Mutating a helical minibinder against an SCP2 sterol-binding domain

A methionine, with its flexible, nonpolar side chain, stood out on the surface chosen for binding. It belonged to the target, an SCP2 sterol-binding domain-containing protein from a Chloroflexota bacterium, and the binder set against it was a helical protein of 79 residues. No design was made or assayed, so all structures and effects on binding were computed.

Target sequence: MTDTTQAFFERLAARGYEPLLHSISGTIRWDIEDTGSWFVVVNNGSLTVSRDTTGADCVLACSREDFDRMVRGKQNPITLFMQGKMKITGNLGLALILQRLFPDESLSGTAQGKKERQ

Starting binder sequence: KLKKKIKKFKKLAEKIEKILDENSDLSYDEIEKLWNEVNDLFFEVRPEAGSDKEKKEFNKVEKLMIKILFKMAKIFRKN

Folding the sequences together gives this model.
Amino acid sequence: MTDTTQAFFERLAARGYEPLLHSISGTIRWDIEDTGSWFVVVNNGSLTVSRDTTGADCVLACSREDFDRMVRGKQNPITLFMQGKMKITGNLGLALILQRLFPDESLSGTAQGKKERQ
Amino acid sequence: KLKKKIKKFKKLAEKIEKILDENSDLSYDEIEKLWNEVNDLFFEVRPEAGSDKEKKEFNKVEKLMIKILFKMAKIFRKN
């Protein structure tokens, strides 16, 4: 039941460093329906993933189905927030930047290439 | 270069805010199109390795994005 969700966070942890986040530090909590909480700690681009930490600068909460769509590039977390399907609390600036952690195939045929460039 | 991109972003953001302020009946597709335009430019403005002054300017850009986000969300959520 959590294969897509767990796989996403395992890929983040295995990546260890995300260049798009090189100047970013903060802790993000993802509360995904029926899977519990997932914590991503960013330290100047370095990523660690945890299931247990003592706080977050930004909390994002959504349904399992919406998260699966985001991982597949079918939805964007910010547009889900606009619709009221994603609850975001804390540092919204982090949420804006974190859009880049998800593929975005809904906007163009070459979105992966465009999305990963600065 | 960064200063030029910020100027371009601010002009687009002002245009979008005016559209949102003047049109409370925009469709989801219309709002998403506007968001994608400003969001693409937002990530072009993001500094790679900048001075403290450049970081402060980007913070202003972030605040404009958040302001636009809340205006768009308000339109989506009205009955």
């Amino acid at each position: 039941m959590t294969d897509t969700t767990q796989a996403f966070f395992e890929r983040l942890a295995a990546r260890g460093y995300e260049p798009l986040l090189h100047s970013i530090s903060g802790t993000i909590r993802w509360d995904i329906e029926d899977t519990g909480s997932w914590f991503v700690v960013v330290n100047n681009g370095s990523l660690t993933v945890s299931r247990d930490t003592t706080g977050a600068d930004c909390v994002l909460a959504c349904s399992r189905e919406d998260f699966d769509r985001m991982v597949r590039g079918k939805q964007n977390p910010i547009t889900l927030f606009m619709q009221g399907k994603m609850k975001i609390t804390g540092n919204l600036g982090l949420a804006l930047i974190l859009q880049r952690l998800f593929p975005d195939e809904s906007l163009s045929g070459t979105a992966q290439g465009k999305k990963e460039r600065q | 270069k960064l200063k030029k991109k910020i100027k371009k972003f601010k002009k687009l953001a002002e245009k979008i805010e005016k559209i949102l302020d003047e049109n409370s009946d925009l469709s989801y597709d219309e709002i998403e199109k506007l968001w994608n335009e400003v969001n693409d430019l937002f990530f072009e403005v993001r500094p790679e390795a900048g001075s403290d002054k450049e970081k402060k300017e980007f913070n202003k850009v972030e605040k404009l994005m958040i302001k636009i986000l809340f205006k768009m969300a308000k339109i989506f959520r009205k009955n």

That methionine, Met82, shared a target helix with Ile78, Phe81 and Gln83. Another target helix presented Leu92, Leu96, Ile97, Gln99 and Arg100, and a nearby loop carried Ser23. The binder met them with its second helix (contacts from Tyr28 to Glu48) and its third (Met65 to Arg77). Each mutant was built on, and compared with, the best binder so far, called the template.

The first mutant changed phenylalanine 43 to arginine and arginine 77 to phenylalanine, and was predicted to diminish binding sharply. No reliable complex emerged. In the template, Phe43 had rested on the target's Ile97 and Arg100, and Arg77 had hydrogen-bonded to the backbone of target Phe81. Charge repulsion at Arg100 and loss of the hydrogen bond were both plausible causes.

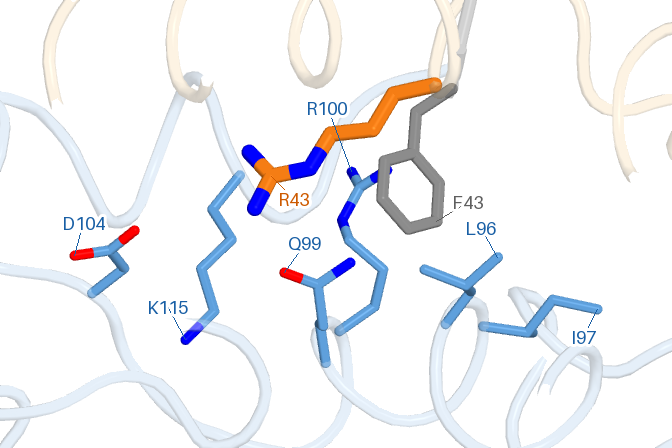
Phenylalanine 43 to arginine, overlaid on the template's pose near target Ile97 and Arg100, with the old side chain gray, the new one orange and target residues blue. Only one of the repeated predictions is pictured each time, with dashes for its possible hydrogen bonds; a bond that most other predictions lack is treated as absent in the text.

Arginine 46 to histidine, with proline 47 to aspartate, was predicted to boost binding greatly. His46 gave up a hydrogen bond to the backbone of target Leu20, kept one to Ser23 and packed against Ile97. Asp47 formed a salt bridge with target Arg100, where proline had only grazed the neighbouring loop. Binder Glu48 lost its bond to target His22, but trading positive charge for negative near an arginine probably outweighed that. This mutant became the template.

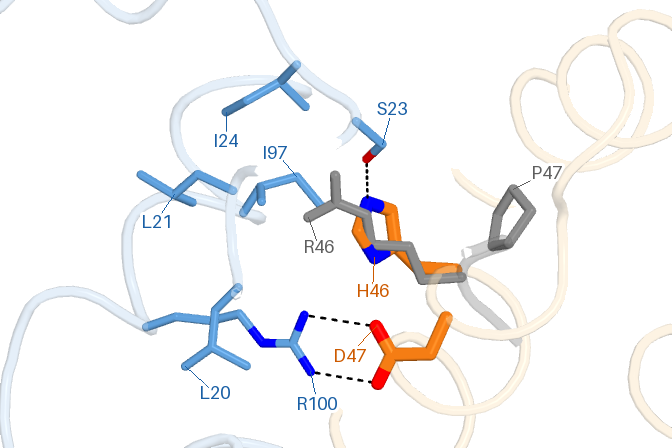
Arginine 46 to histidine and proline 47 to aspartate, with target Ser23, Ile97 and Arg100.

The next mutant combined aspartate 40 to lysine, glutamate 44 to glutamine, isoleucine 66 to valine and methionine 72 to leucine. It was predicted to diminish binding. Position 40 lost a hydrogen bond to target Ser108, and position 44 a faint contact with Thr110. Val66 and Leu72 still met the target's Leu92 and Met82, respectively, though perhaps less snugly.

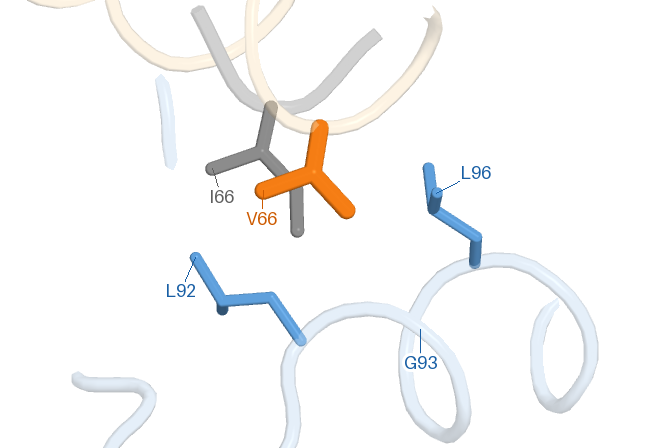
Isoleucine 66 to valine, beside target Leu92, Gly93 and Leu96.

For isoleucine 31 to leucine with phenylalanine 42 to isoleucine, the prediction was greatly diminished binding. Position 31 remained marginal to target Met82. Phe42 had covered the target's Leu96 and Ile97, whereas Ile42 only brushed Leu96. The shorter, branched side chain apparently could not span this hydrophobic patch, and contacts gained elsewhere did not compensate.

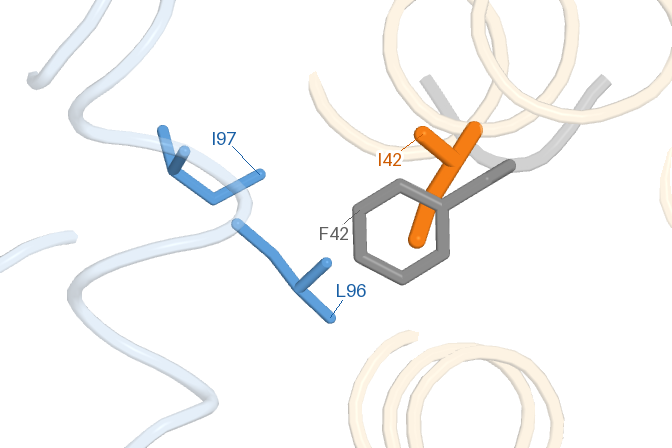
Phenylalanine 42 to isoleucine, beside target Leu96 and Ile97.

Changing isoleucine 66 to proline and phenylalanine 70 to valine was predicted to diminish binding. Pro66 touched target Leu96 as well as Leu92, but proline tends to strain a helix. Val70 lost the phenylalanine's contact with target Phe81 and scarcely reached Leu92. Binder His46 also lost its hydrogen bond to target Ser23.

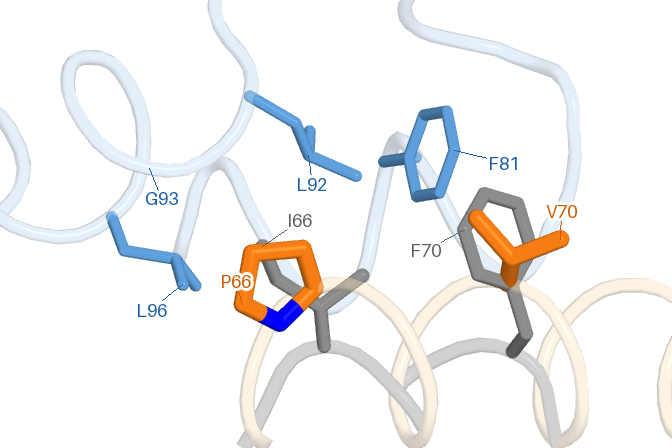
Isoleucine 66 to proline and phenylalanine 70 to valine, with target Phe81, Leu92 and Leu96.

Tyrosine 28 to threonine, paired with asparagine 39 to tyrosine, also diminished predicted binding. Thr28 no longer reached target Gln83. Tyr39 lay against the target's Gln99 and Leu107 but lacked the asparagine's hydrogen bond to Gln99, suggesting that added bulk was a poor substitute for a well-placed polar group.

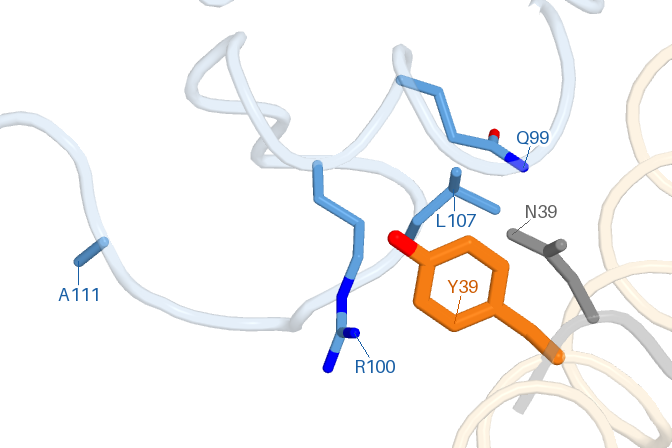
Asparagine 39 to tyrosine, near target Gln99 and Leu107.

Aspartate 40 to glutamate and phenylalanine 70 to leucine left predicted binding essentially unchanged, and the template was retained. Glu40 lost the hydrogen bond to target Ser108, which therefore seemed dispensable. Leu70 kept contact with both Phe81 and Leu92 of the target, so an aromatic ring was not essential in this setting.

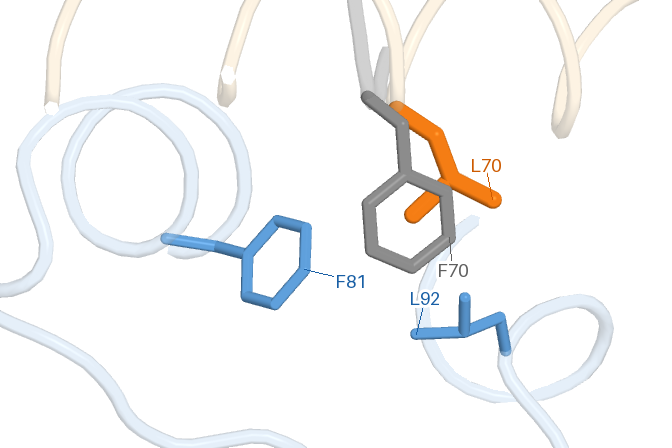
Phenylalanine 70 to leucine, with target Phe81 and Leu92.

Tyrosine 28 to tryptophan, phenylalanine 42 to alanine, lysine 55 to arginine and phenylalanine 76 to leucine were together predicted to diminish binding. Trp28 spread from target Gln83 onto Thr79 and Met82, while positions 55 and 76 kept their contacts. Ala42, however, left the target's Leu96 and Ile97 altogether, the likeliest source of the loss.

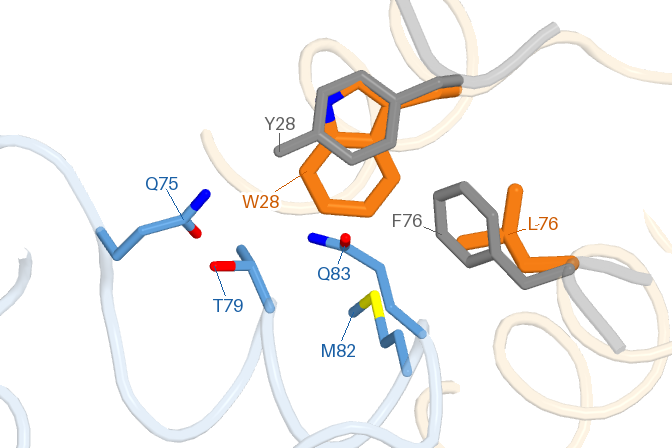
Tyrosine 28 to tryptophan and phenylalanine 76 to leucine, near target Thr79, Met82 and Gln83.

With phenylalanine 43 to tryptophan and leucine 69 to tryptophan, predicted binding was much diminished. Trp43 exchanged target Ala111 for Gln99. Trp69 kept the leucine's contacts with target Ile78, Phe81 and Met82, added Ile88 and Leu96, and hydrogen-bonded to the Ile78 backbone. These gains did not explain the result, although the large rings may have crowded the interface.

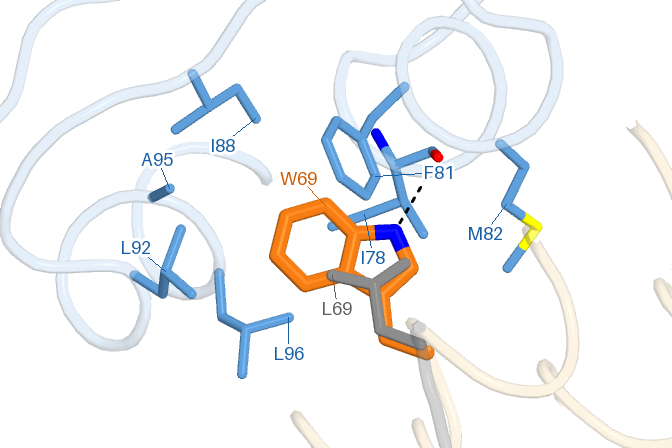
Leucine 69 to tryptophan, among target Ile78, Phe81, Met82, Ile88 and Leu96.

Another mutant carried tryptophan 35 to methionine, phenylalanine 42 to leucine, aspartate 47 to tyrosine and arginine 77 to tyrosine. It was predicted to diminish binding severely, and its placement on the target was uncertain. The replaced residues had packed on target Ile78, Met82, Leu96 and Ile97, paired with Arg100 and bonded to the Phe81 backbone, so no single loss could be blamed.

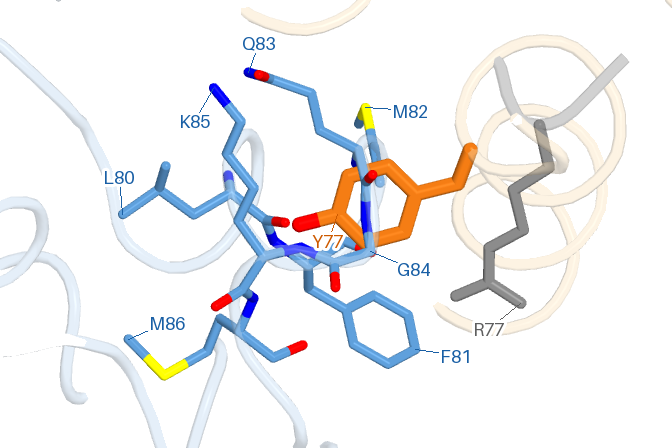
Arginine 77 to tyrosine, overlaid on the template's pose near target Phe81 and Met82.

Aspartate 40 to lysine, now with phenylalanine 76 to isoleucine, was predicted to boost binding. Lys40 again made no lasting contact in place of the bond to target Ser108. Ile76 packed on target Gln83 as well as Met82, and binder Arg77 gained a hydrogen bond to the Met82 backbone. The compact isoleucine may have let the helix end settle closer, though its effect was not isolated. Both mutations entered the template.

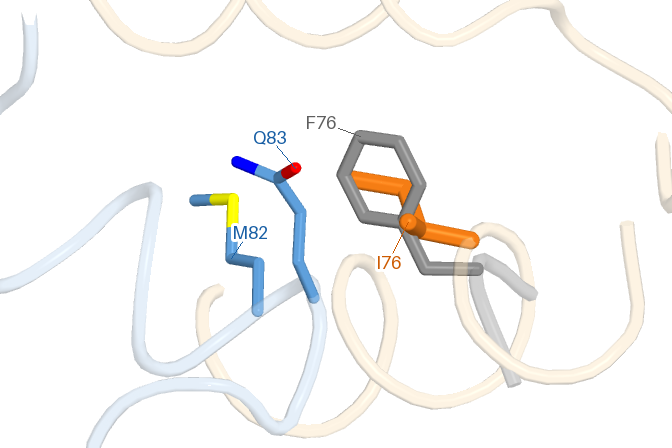
Phenylalanine 76 to isoleucine, beside target Met82 and Gln83.

Phenylalanine 43 to tryptophan with alanine 73 to isoleucine was predicted to diminish binding considerably. Trp43 shifted from target Gln99 toward Leu96, and Ile73 reached Phe81 in addition to Met82. Meanwhile the binder's Phe42, Phe70 and Ile76 lost target Ile97, Phe81 and Gln83, respectively, as though the added bulk had wedged the surfaces apart.

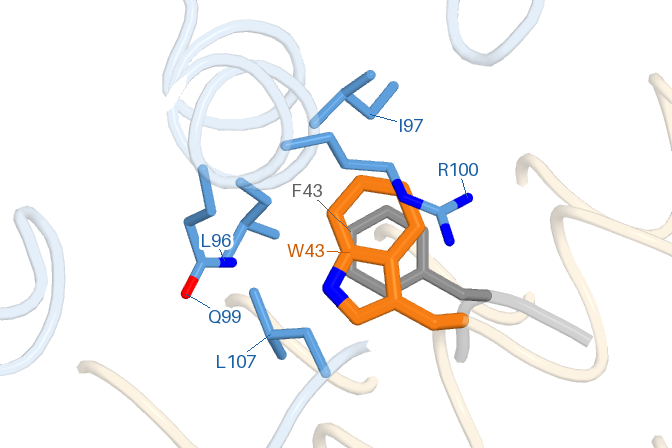
Phenylalanine 43 to tryptophan, near target Leu96, Ile97, Gln99 and Arg100.

Diminished binding was also predicted for asparagine 39 to histidine with phenylalanine 42 to tryptophan. His39 preserved the hydrogen bond to target Gln99, and Trp42 still covered Leu96 and Ile97. Binder His46 lost its bond to target Ser23, possibly because the larger ring a turn away displaced it.

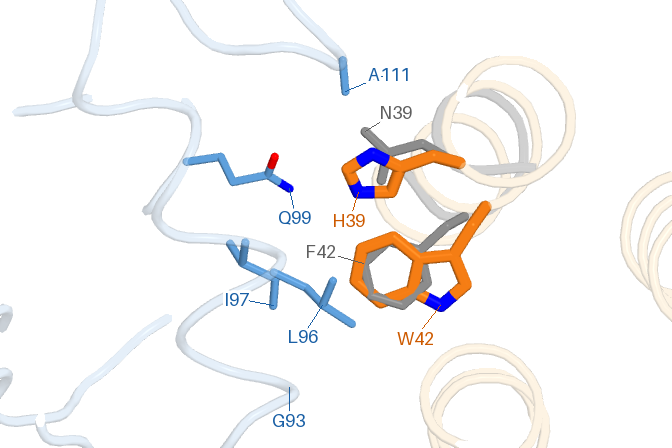
Phenylalanine 42 to tryptophan and asparagine 39 to histidine, with target Leu96, Ile97 and Gln99.

Phenylalanine 43 to proline and phenylalanine 58 to histidine together diminished predicted binding. Pro43 abandoned target Ile97 and Gln99, only skimmed Arg100, and may have disturbed the second helix. His58 lost a light touch on target Ile97. A new hydrogen bond from binder Asp47 to target Ser23 did not offset this.

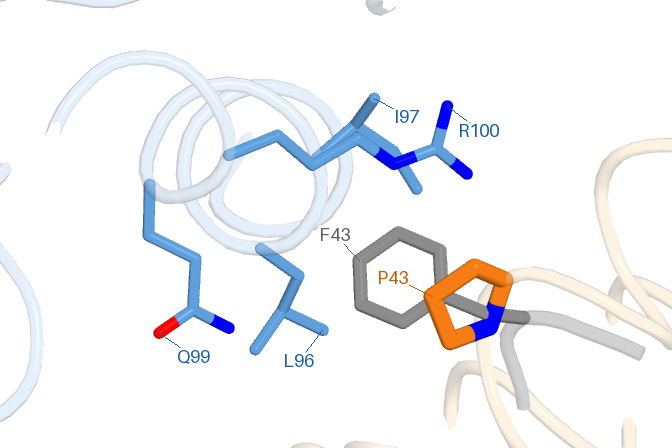
Phenylalanine 43 to proline, near target Ile97, Gln99 and Arg100.

Lysine 4 to methionine, phenylalanine 43 to leucine, glycine 50 to lysine and glutamate 62 to threonine were jointly predicted to boost binding. Leu43 kept target Gln99 and Arg100 and traded Ile97 for Leu107. Met4 made no stable contact, Lys50 grazed target His22, and position 62 loosened its hold on Gly93. The binder's Tyr28 gained a hydrogen bond to target Gln83, Trp35 reached Thr79, and Lys40 reached Thr110. A smaller hydrophobic residue at 43 may have improved the fit, but the credit was shared, and all four mutations were carried forward.

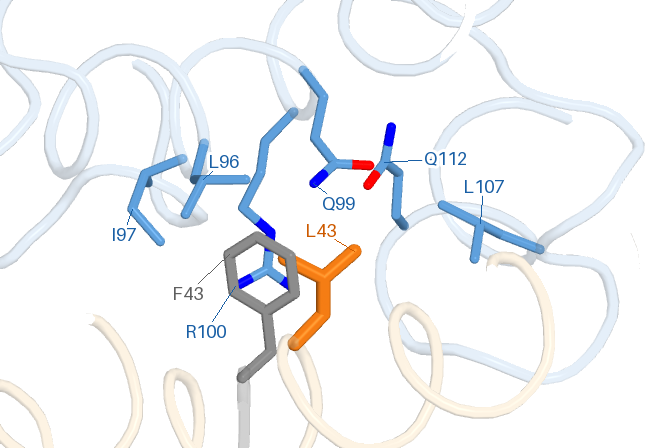
Phenylalanine 43 to leucine, with target Gln99, Arg100 and Leu107.

The mutant with valine 61 to alanine, leucine 64 to lysine, phenylalanine 70 to leucine and isoleucine 76 to methionine was predicted to diminish binding markedly. This time Leu70 held target Phe81 but not Leu92, and Met76 held Met82 but not Gln83. Positions 61 and 64 made no lasting target contact, so their mutations may have acted by loosening the binder's own fold.

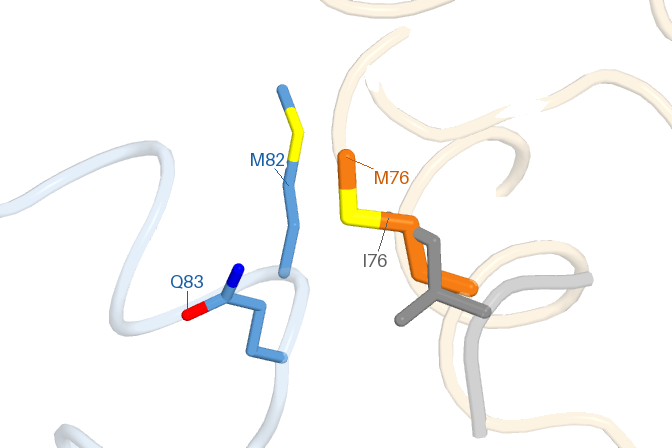
Isoleucine 76 to methionine, beside target Met82 and Gln83.

Tyrosine 28 to phenylalanine, histidine 46 to glutamate, lysine 55 to arginine and arginine 77 to lysine made little difference to predicted binding, and the template stood. Phe28 lost the hydrogen bond to target Gln83, Lys77 lost those to the Phe81 and Met82 backbone, and Arg55 stayed peripheral. Glu46 replaced hydrogen bonds to target Ser23 and Arg100 with a salt bridge to Arg100, which may have balanced the losses.

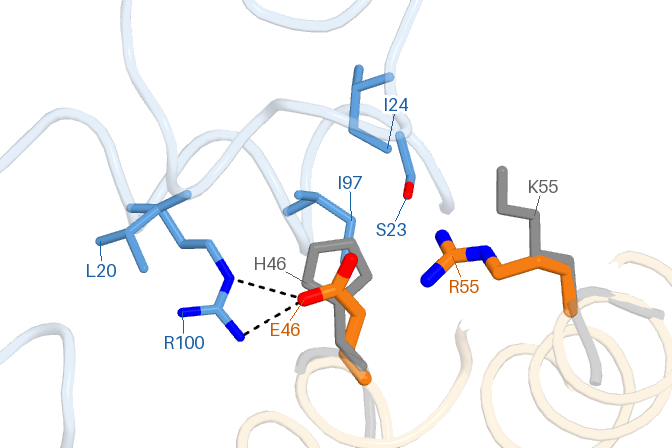
Histidine 46 to glutamate and lysine 55 to arginine, near target Ser23, Ile97 and Arg100.

Tryptophan 35 to tyrosine, glutamate 44 to glutamine, isoleucine 76 to glutamine and arginine 77 to leucine were predicted to diminish binding. Tyr35 hydrogen-bonded to the target's Asn76 and Gln99 but lost Leu96, and position 44 stayed out of contact. Gln76 lost target Gln83, Leu77 could not keep the backbone bonds, and binder Leu69 slipped off target Phe81 and Met82. The new polar contacts apparently did not repay these losses.

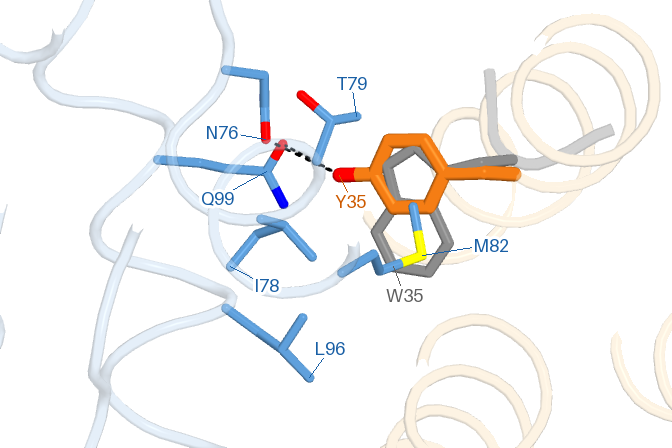
Tryptophan 35 to tyrosine, with target Asn76, Met82, Leu96 and Gln99.

The best design overall was thus the last template, which differed from the start by Met4, Lys40, Leu43, His46, Asp47, Lys50, Thr62 and Ile76. Its interface was modelled with confidence, and it was predicted to bind far better than the starting binder.

Final binder sequence: KLKMKIKKFKKLAEKIEKILDENSDLSYDEIEKLWNEVNKLFLEVHDEAKSDKEKKEFNKVTKLMIKILFKMAKIIRKN

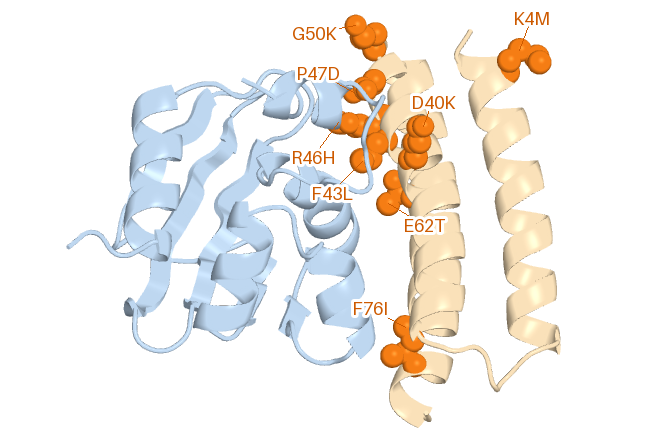
The final complex, with the target pale blue, the binder pale orange and side chains that differ from the start as orange spheres.

The predictions favored a closely fitted hydrophobic centre. Around the target's Met82, they favored binder Trp35, Leu69, Met72, a small Ala73 and Ile76. Binder Phe42 suited target Leu96 and Ile97, since every mutant replacing it fared worse, while Ile66 and Phe70 covered target Leu92, with leucine at 70 tolerated in only one of two settings. At binder position 43, the favored design carried a medium-sized leucine.

At the rim, the predictions favored an acidic side chain facing target Arg100, supplied by binder Asp47, with histidine or glutamate at 46. They also favored an aromatic residue at binder position 28 against target Gln83, Asn39 bonded to target Gln99, and a basic residue at 77 near the target's Phe81 and Met82 backbone. Although mutations were always tested in groups, the pattern argued against positive charge facing target Arg100, prolines at binder positions 43 and 66, and added bulk at 43, 69 or 73, even where it created new contacts.